Q: Which surface of the target does the binder cover? The target is a SWIM zinc finger family protein from Chloroflexota, possibly just one domain of it, and the binder is a 66-residue minibinder.

Target sequence: MKPTDIKRLQKRSRVMRVTRVTPTTLVVYSRSNPQLQHIVTIEWDRRAGIRARCTCPWAQHGGAACSHVLAALNFLAAEKHRTISFWLNVDDARRQKHRVLTLRAGDGDVFITSRPADEEKAS

Starting binder: SLEEERKKFKGILKYARYMLKVLNDKEEIDEQLIMLRSFAMEVEEPEIKREFDEVIRQVEEKLANQ

Modelled complex:
């Protein structure tokens, strides 16, 4: 299942609290209920792209990227001073003129573009 | 199998009802709505589809009251 609105999930993912437990395992927290914790595991492969797992039922049953997976990826990108964006259509990702990575999230791929984190406001 | 598919959707609905109970942030509630609508597009069984429609309506109502 591909989510019906990746850009709303992207926006949500950018404000979620994330902590790293290991190089590949992160915890994502609910803002309104701190007892809700979601464990995300990220695996990198230069050729196969990115694989992710999340303990939430959305990811477990649909294989699509949930906001928790997106948030974990945002955290890892921010550690390298980069901002990432997510796309359901590879052509839209390619139009950004940045290298495209593929998130293998079950039965549908999500495409990722990355850019240097911009400290100057876009306005 | 059909039985495994039903268990999947029932589990999703149970999770959504729990989230509706414990979430009070507008953006977190909206995320549940996005995901529910995405899964509802895969449901073919009329009884399960009616359950999805009911839970979606409840989430929409909670979101409108935020």

A: It covers a hydrophobic patch around target M1, L9, P57 and W58, with H61 alongside. Nearby are the positively charged R8 and R12 and a polar loop, S30, R31 and S32. The binder faces them with its first two helices and the connecting loop. All structures and outcomes here are computed, with nothing measured. Each variant is compared with the parent, the best design up to that point.

Q: The first variant is E28D. Binder E28, in helix 2, forms a salt bridge with target R12 and hydrogen bonds to S30, S32 and the backbone of R31 and S32. What happens?

A: Predicted binding is reduced, and the binder has no reliable placement. Aspartate keeps the charge but is one carbon shorter, so it probably cannot reach the same partners.

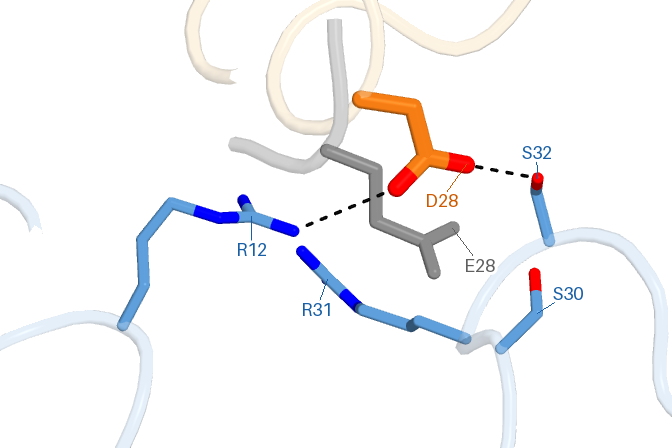
Binder E28D beside target R12, S30, R31 and S32, with the old side chain gray, the new one orange and target residues blue. Throughout, dashed lines are the polar contacts of just the one model drawn; the text counts only contacts that most of the models share.

Q: What about E31Y? Binder E31, in helix 2, hydrogen bonds to target S67.

A: This is a poorer predicted binder, with an uncertain pose. A bulky, neutral ring may fit badly where an acid meets the serine.

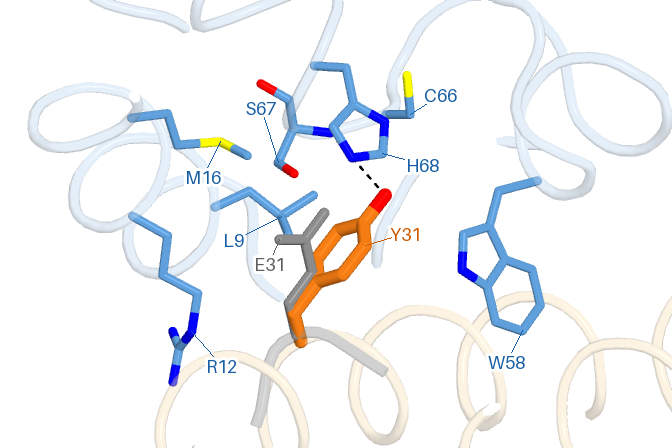
Binder E31Y with target L9, R12, W58 and S67.

Q: And K8D+L23F? Binder K8, in helix 1, rests against target H61, while L23, in the loop, grazes S30, S32 and L36.

A: The pair reduces predicted binding. No dependable pose emerges, and either substitution could be responsible.

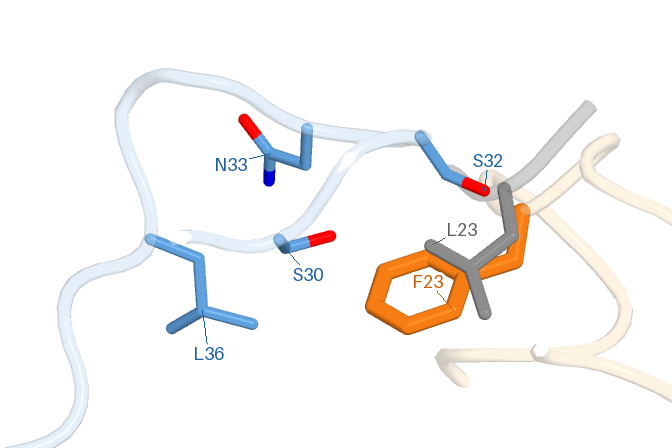
Binder L23F with target S30, S32, N33 and L36.

Q: What does V55L do? Binder V55, in helix 3, has no lasting contact with the target.

A: Predicted binding is improved, and this variant becomes the parent. Leucine also stays off the target, although binder A16 now touches target W58. The larger side chain might adjust how the helices sit together, but the contacts do not establish a cause.

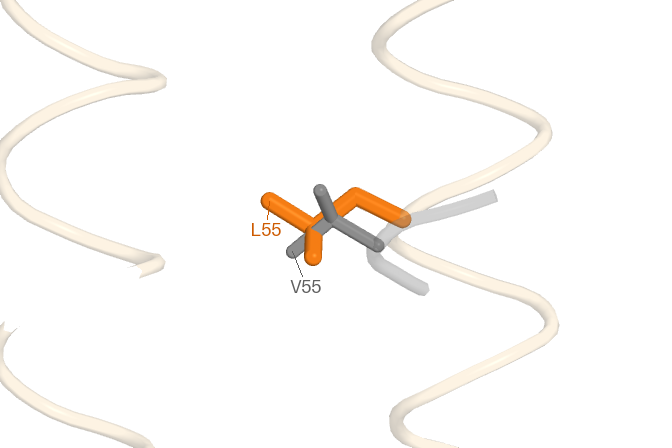
Binder V55L, with no target residue close enough to draw.

Q: Next is K8F+D30N. Binder K8 touches target H61 and hydrogen bonds to its backbone. Binder D30, in helix 2, forms salt bridges with target R8 and R12.

A: The variant is a much poorer predicted binder and has no convincing pose. Asparagine lacks the charge for those bridges, and phenylalanine cannot make lysine's hydrogen bond. Either loss may matter.

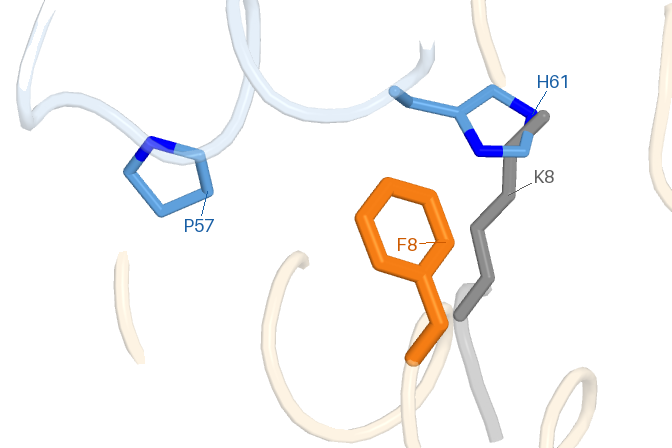
Binder K8F with target P57 and H61.

Q: How does Y15D+Q32H fare? Binder Y15, in helix 1, lies against target P57 and W58. Binder Q32, in helix 2, touches and hydrogen bonds to W58.

A: It is a better predicted binder and replaces the parent. D15 hydrogen bonds to target H61, while H32 has no persistent contact. Binder M19, E31 and I34 gain contacts with target P57, R12 and D5, respectively, as binder K8, I12 and A16 lose some around W58 and H61. The new hydrogen bond may help, though the substitutions are not separated.

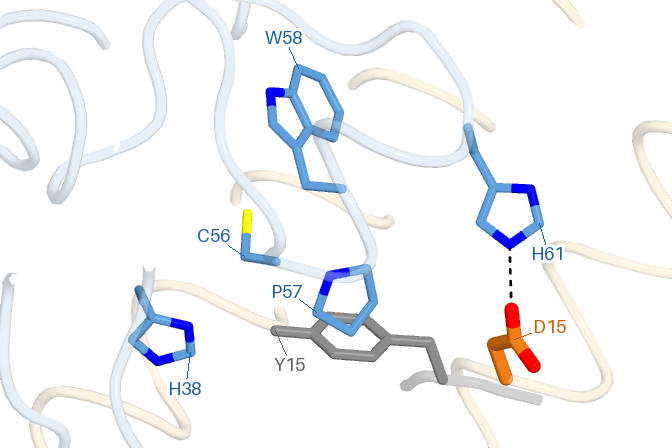
Binder Y15D with target P57, W58 and H61.

Q: What about E27T+F39I, both in helix 2? Binder E27 forms a salt bridge with target R12, and F39 nestles against M1, W58 and H61.

A: Predicted binding is greatly reduced, with no trustworthy placement. The pair removes both a charge and a broad aromatic face, and either could explain the drop.

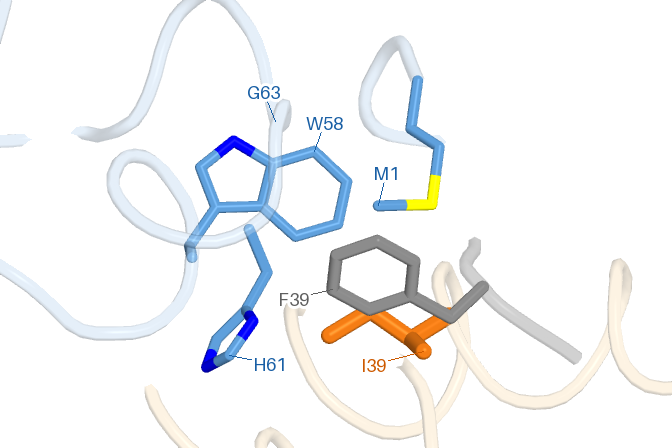
Binder F39I with target M1, W58 and H61.

Q: And K8V+F39M? Binder K8 now only brushes target H61, while F39 meets M1, W58 and H61.

A: This is a far poorer predicted binder. V8 stays clear of the target, M39 retains M1 and W58 but misses H61, and binder I34 loses target D5. Methionine may fill the space less well than a ring, but K8V could also contribute.

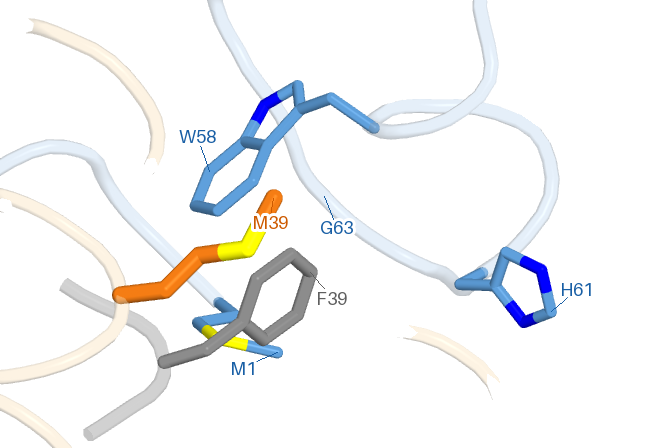
Binder F39M with target M1, W58 and H61.

Q: What happens with D15L? Binder D15 touches and hydrogen bonds to target H61.

A: Predicted binding is sharply reduced. Leucine contacts target P57 and H61 but cannot form the hydrogen bond, and binder I34 loses target D5. This single substitution suggests that the polar pairing is worth more here than added hydrophobic contact.

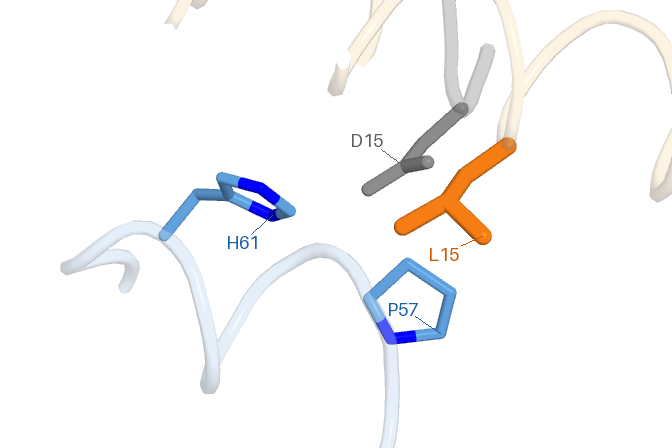
Binder D15L with target P57 and H61.

Q: Then comes L23F+F39L. Binder L23 skims target S32, and F39 sits against M1, W58 and H61.

A: The result is a much poorer predicted binder whose pose is unresolved. Every replacement of F39 has accompanied a large drop, suggesting that the ring matters. Each comes with another substitution, however, and L23F also appears in an earlier poorer variant.

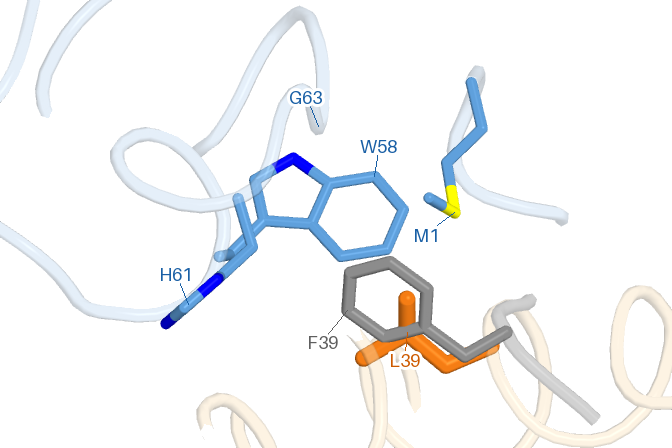
Binder F39L with target M1, W58 and H61.

Q: What about L23M+D25H in the loop? Binder L23 has only slight contact with target S32. Binder D25 forms a salt bridge with target R31 and a backbone hydrogen bond to S32.

A: Predicted binding is reduced. M23 has no regular contact, and H25 merely rests against target S32. Losing the polar links with nothing to replace them may be the cost, though L23M could share the blame.

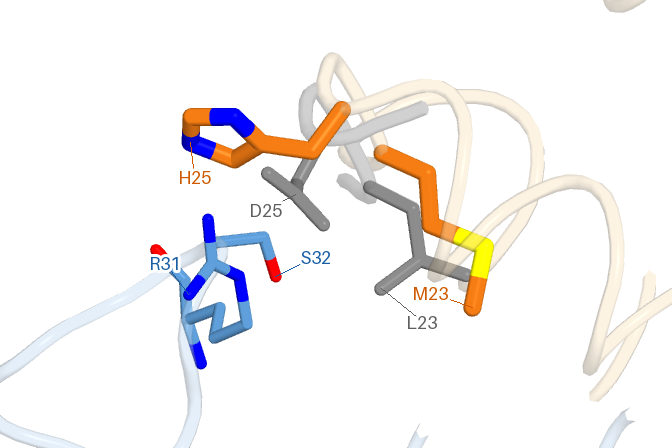
Binder L23M+D25H with target R31 and S32.

Q: And I34T? Binder I34, in helix 2, lies against target D5 and R8.

A: It is a far poorer predicted binder. Threonine hardly reaches target R8, and a new contact between binder V22 and target L36 does not compensate. Isoleucine's larger nonpolar surface probably covers the carbon portions of those charged residues better.

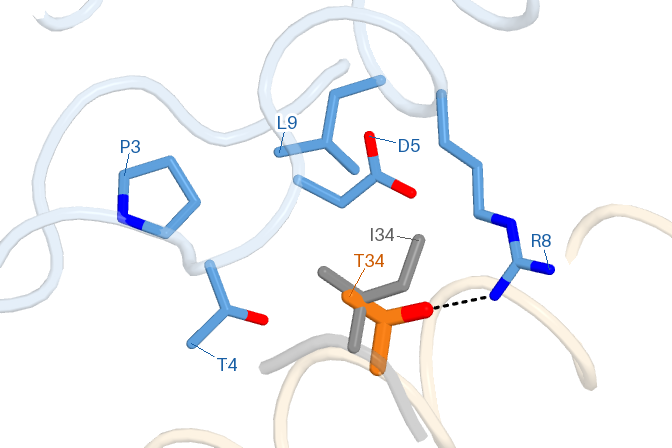
Binder I34T with target D5, R8 and L9.

Q: What does M35E do? Binder M35, in helix 2, fits against target P3, W58 and C66.

A: It greatly reduces predicted binding and leaves the pose in doubt. Burying a charge among these largely nonpolar neighbors is likely to be costly.

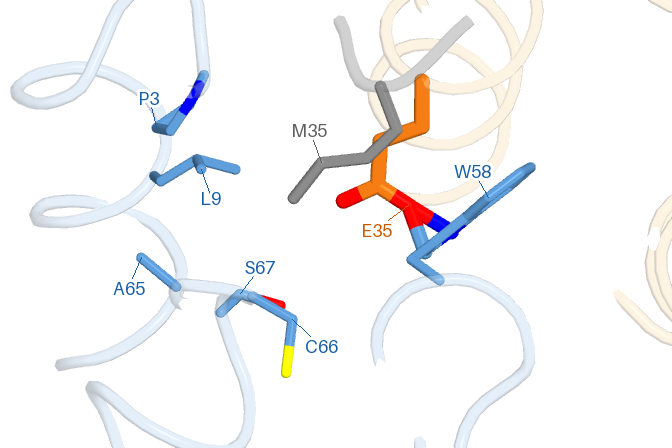
Binder M35E with target P3, W58 and C66.

Q: How about E31D+L36A, in helix 2? Binder E31 touches target L9, forms a salt bridge with R12 and hydrogen bonds to the side chain and backbone of S67. Binder L36 currently has no stable contact.

A: Predicted binding is improved, making this the parent. D31 keeps those partners but drops the bond to the backbone, and A36 meets target W58. Binder K8, I12 and D15 gain contacts with target H61, W58 and P57, respectively, while binder S38 loses W58 and F39 loses H61. Smaller side chains may let the helices settle differently, but neither substitution can be credited alone.

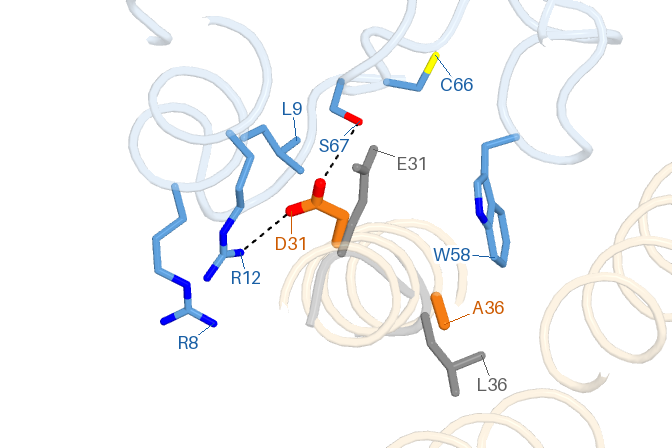
Binder E31D+L36A with target L9, R12, W58 and S67.

Q: Next is D25P+D31E. Binder D25 pairs with target R31 and hydrogen bonds to S32 through its backbone. Binder D31 contacts target L9, R12 and S67.

A: This variant is a much poorer predicted binder. P25 touches target N33 and L36 instead, while E31 keeps R12 and S67 but loses L9. Binder E27 trades its bridge to target R31 for hydrogen bonds, and binder K8 leaves H61. Proline may reshape the loop, although the return to glutamate could also count.

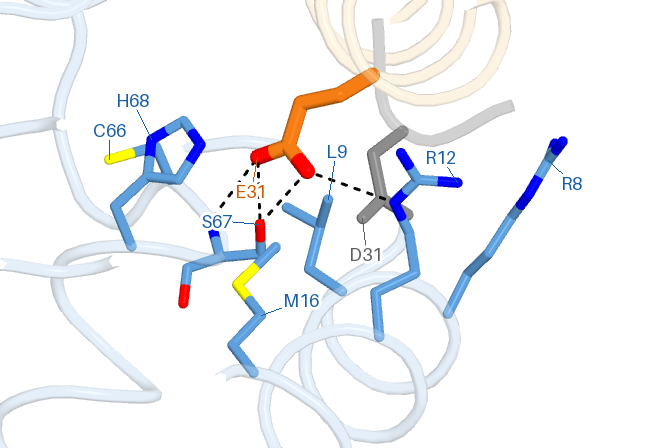
Binder D31E with target L9, R12 and S67.

Q: And E28Y+D30E? Binder E28 hydrogen bonds into the target's S30 to S32 loop, and binder D30 bridges to target R8 and R12.

A: Predicted binding is heavily reduced, and no clear pose is found. Tyrosine probably cannot reproduce glutamate's hydrogen bonds, consistent with the sensitivity seen in E28D. The effect of lengthening D30 remains unknown.

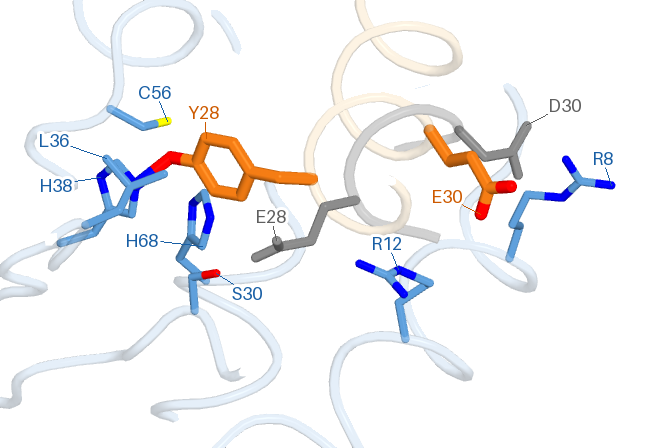
Binder E28Y+D30E with target R8, R12 and S30.

Q: What about D25S+E27D? Binder D25 and E27 both form salt bridges with target R31. D25 also has its backbone bond to S32, and E27 leans on R12.

A: Predicted binding is essentially unchanged, so the parent stays. S25 only grazes target S32, while D27 bridges to both R12 and R31. That may offset the loss, and it suggests that an acid at binder position 25 is not indispensable.

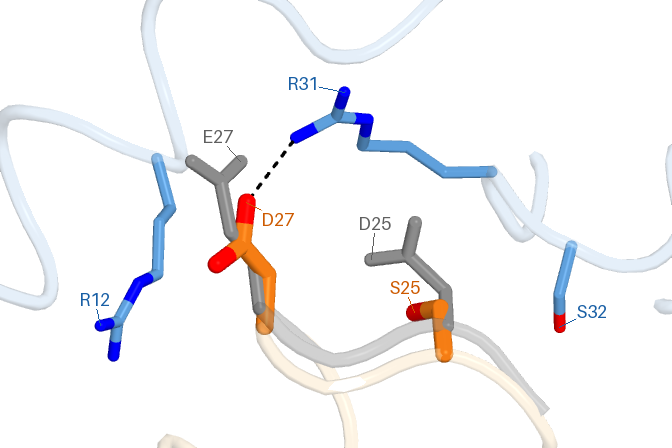
Binder D25S+E27D with target R12, R31 and S32.

Q: What happens with M19E? Binder M19, in helix 1, rests against target H38 and P57.

A: This is a better predicted binder, and it becomes the parent. Glutamate touches target L36 and P57 and hydrogen bonds to H38, while binder H32 loses a hydrogen bond to target W58. It probably offers the histidine a polar partner while preserving contact along its carbon chain.

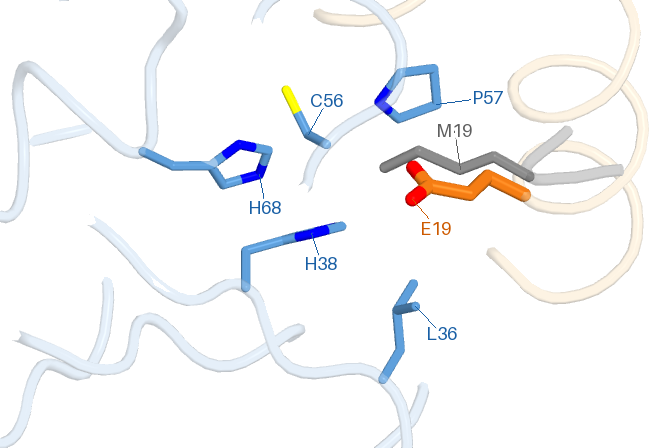
Binder M19E with target L36, H38 and P57.

Q: Which design is best overall?

A: The one carrying Y15D+M19E+E31D+Q32H+L36A+V55L. It is a far better predicted binder than the start, with a confidently modelled interface.

Final binder: SLEEERKKFKGILKDARYELKVLNDKEEIDDHLIMARSFAMEVEEPEIKREFDELIRQVEEKLANQ

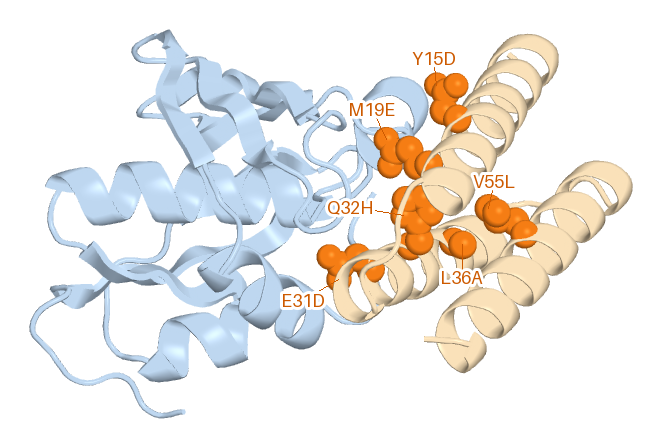
The final complex, with the target pale blue, the binder pale orange and side chains that differ from the start as orange spheres.

Q: What does this target want from a binder?

A: The predictions favor a nonpolar center with well-placed acids around it. Binder I34 and M35 supply hydrophobic bulk near target L9 and W58, apparently aided by F39's ring against M1 and W58. Binder D15 and E19 offer hydrogen bonds to target H61 and H38, and E28 has the length to reach the S30 to S32 loop. Acids at binder 27, 30 and 31 face the target's arginines, though the evidence for them comes mostly from paired substitutions. Binder D31 with A36 is favored as a combination, and L55 helps from outside the interface.

The predictions argue against shortening binder E28, or placing leucine at 15, tyrosine at 31, threonine at 34 or glutamate at 35. Less certainly, they also discourage proline at 25 and replacing K8 or F39.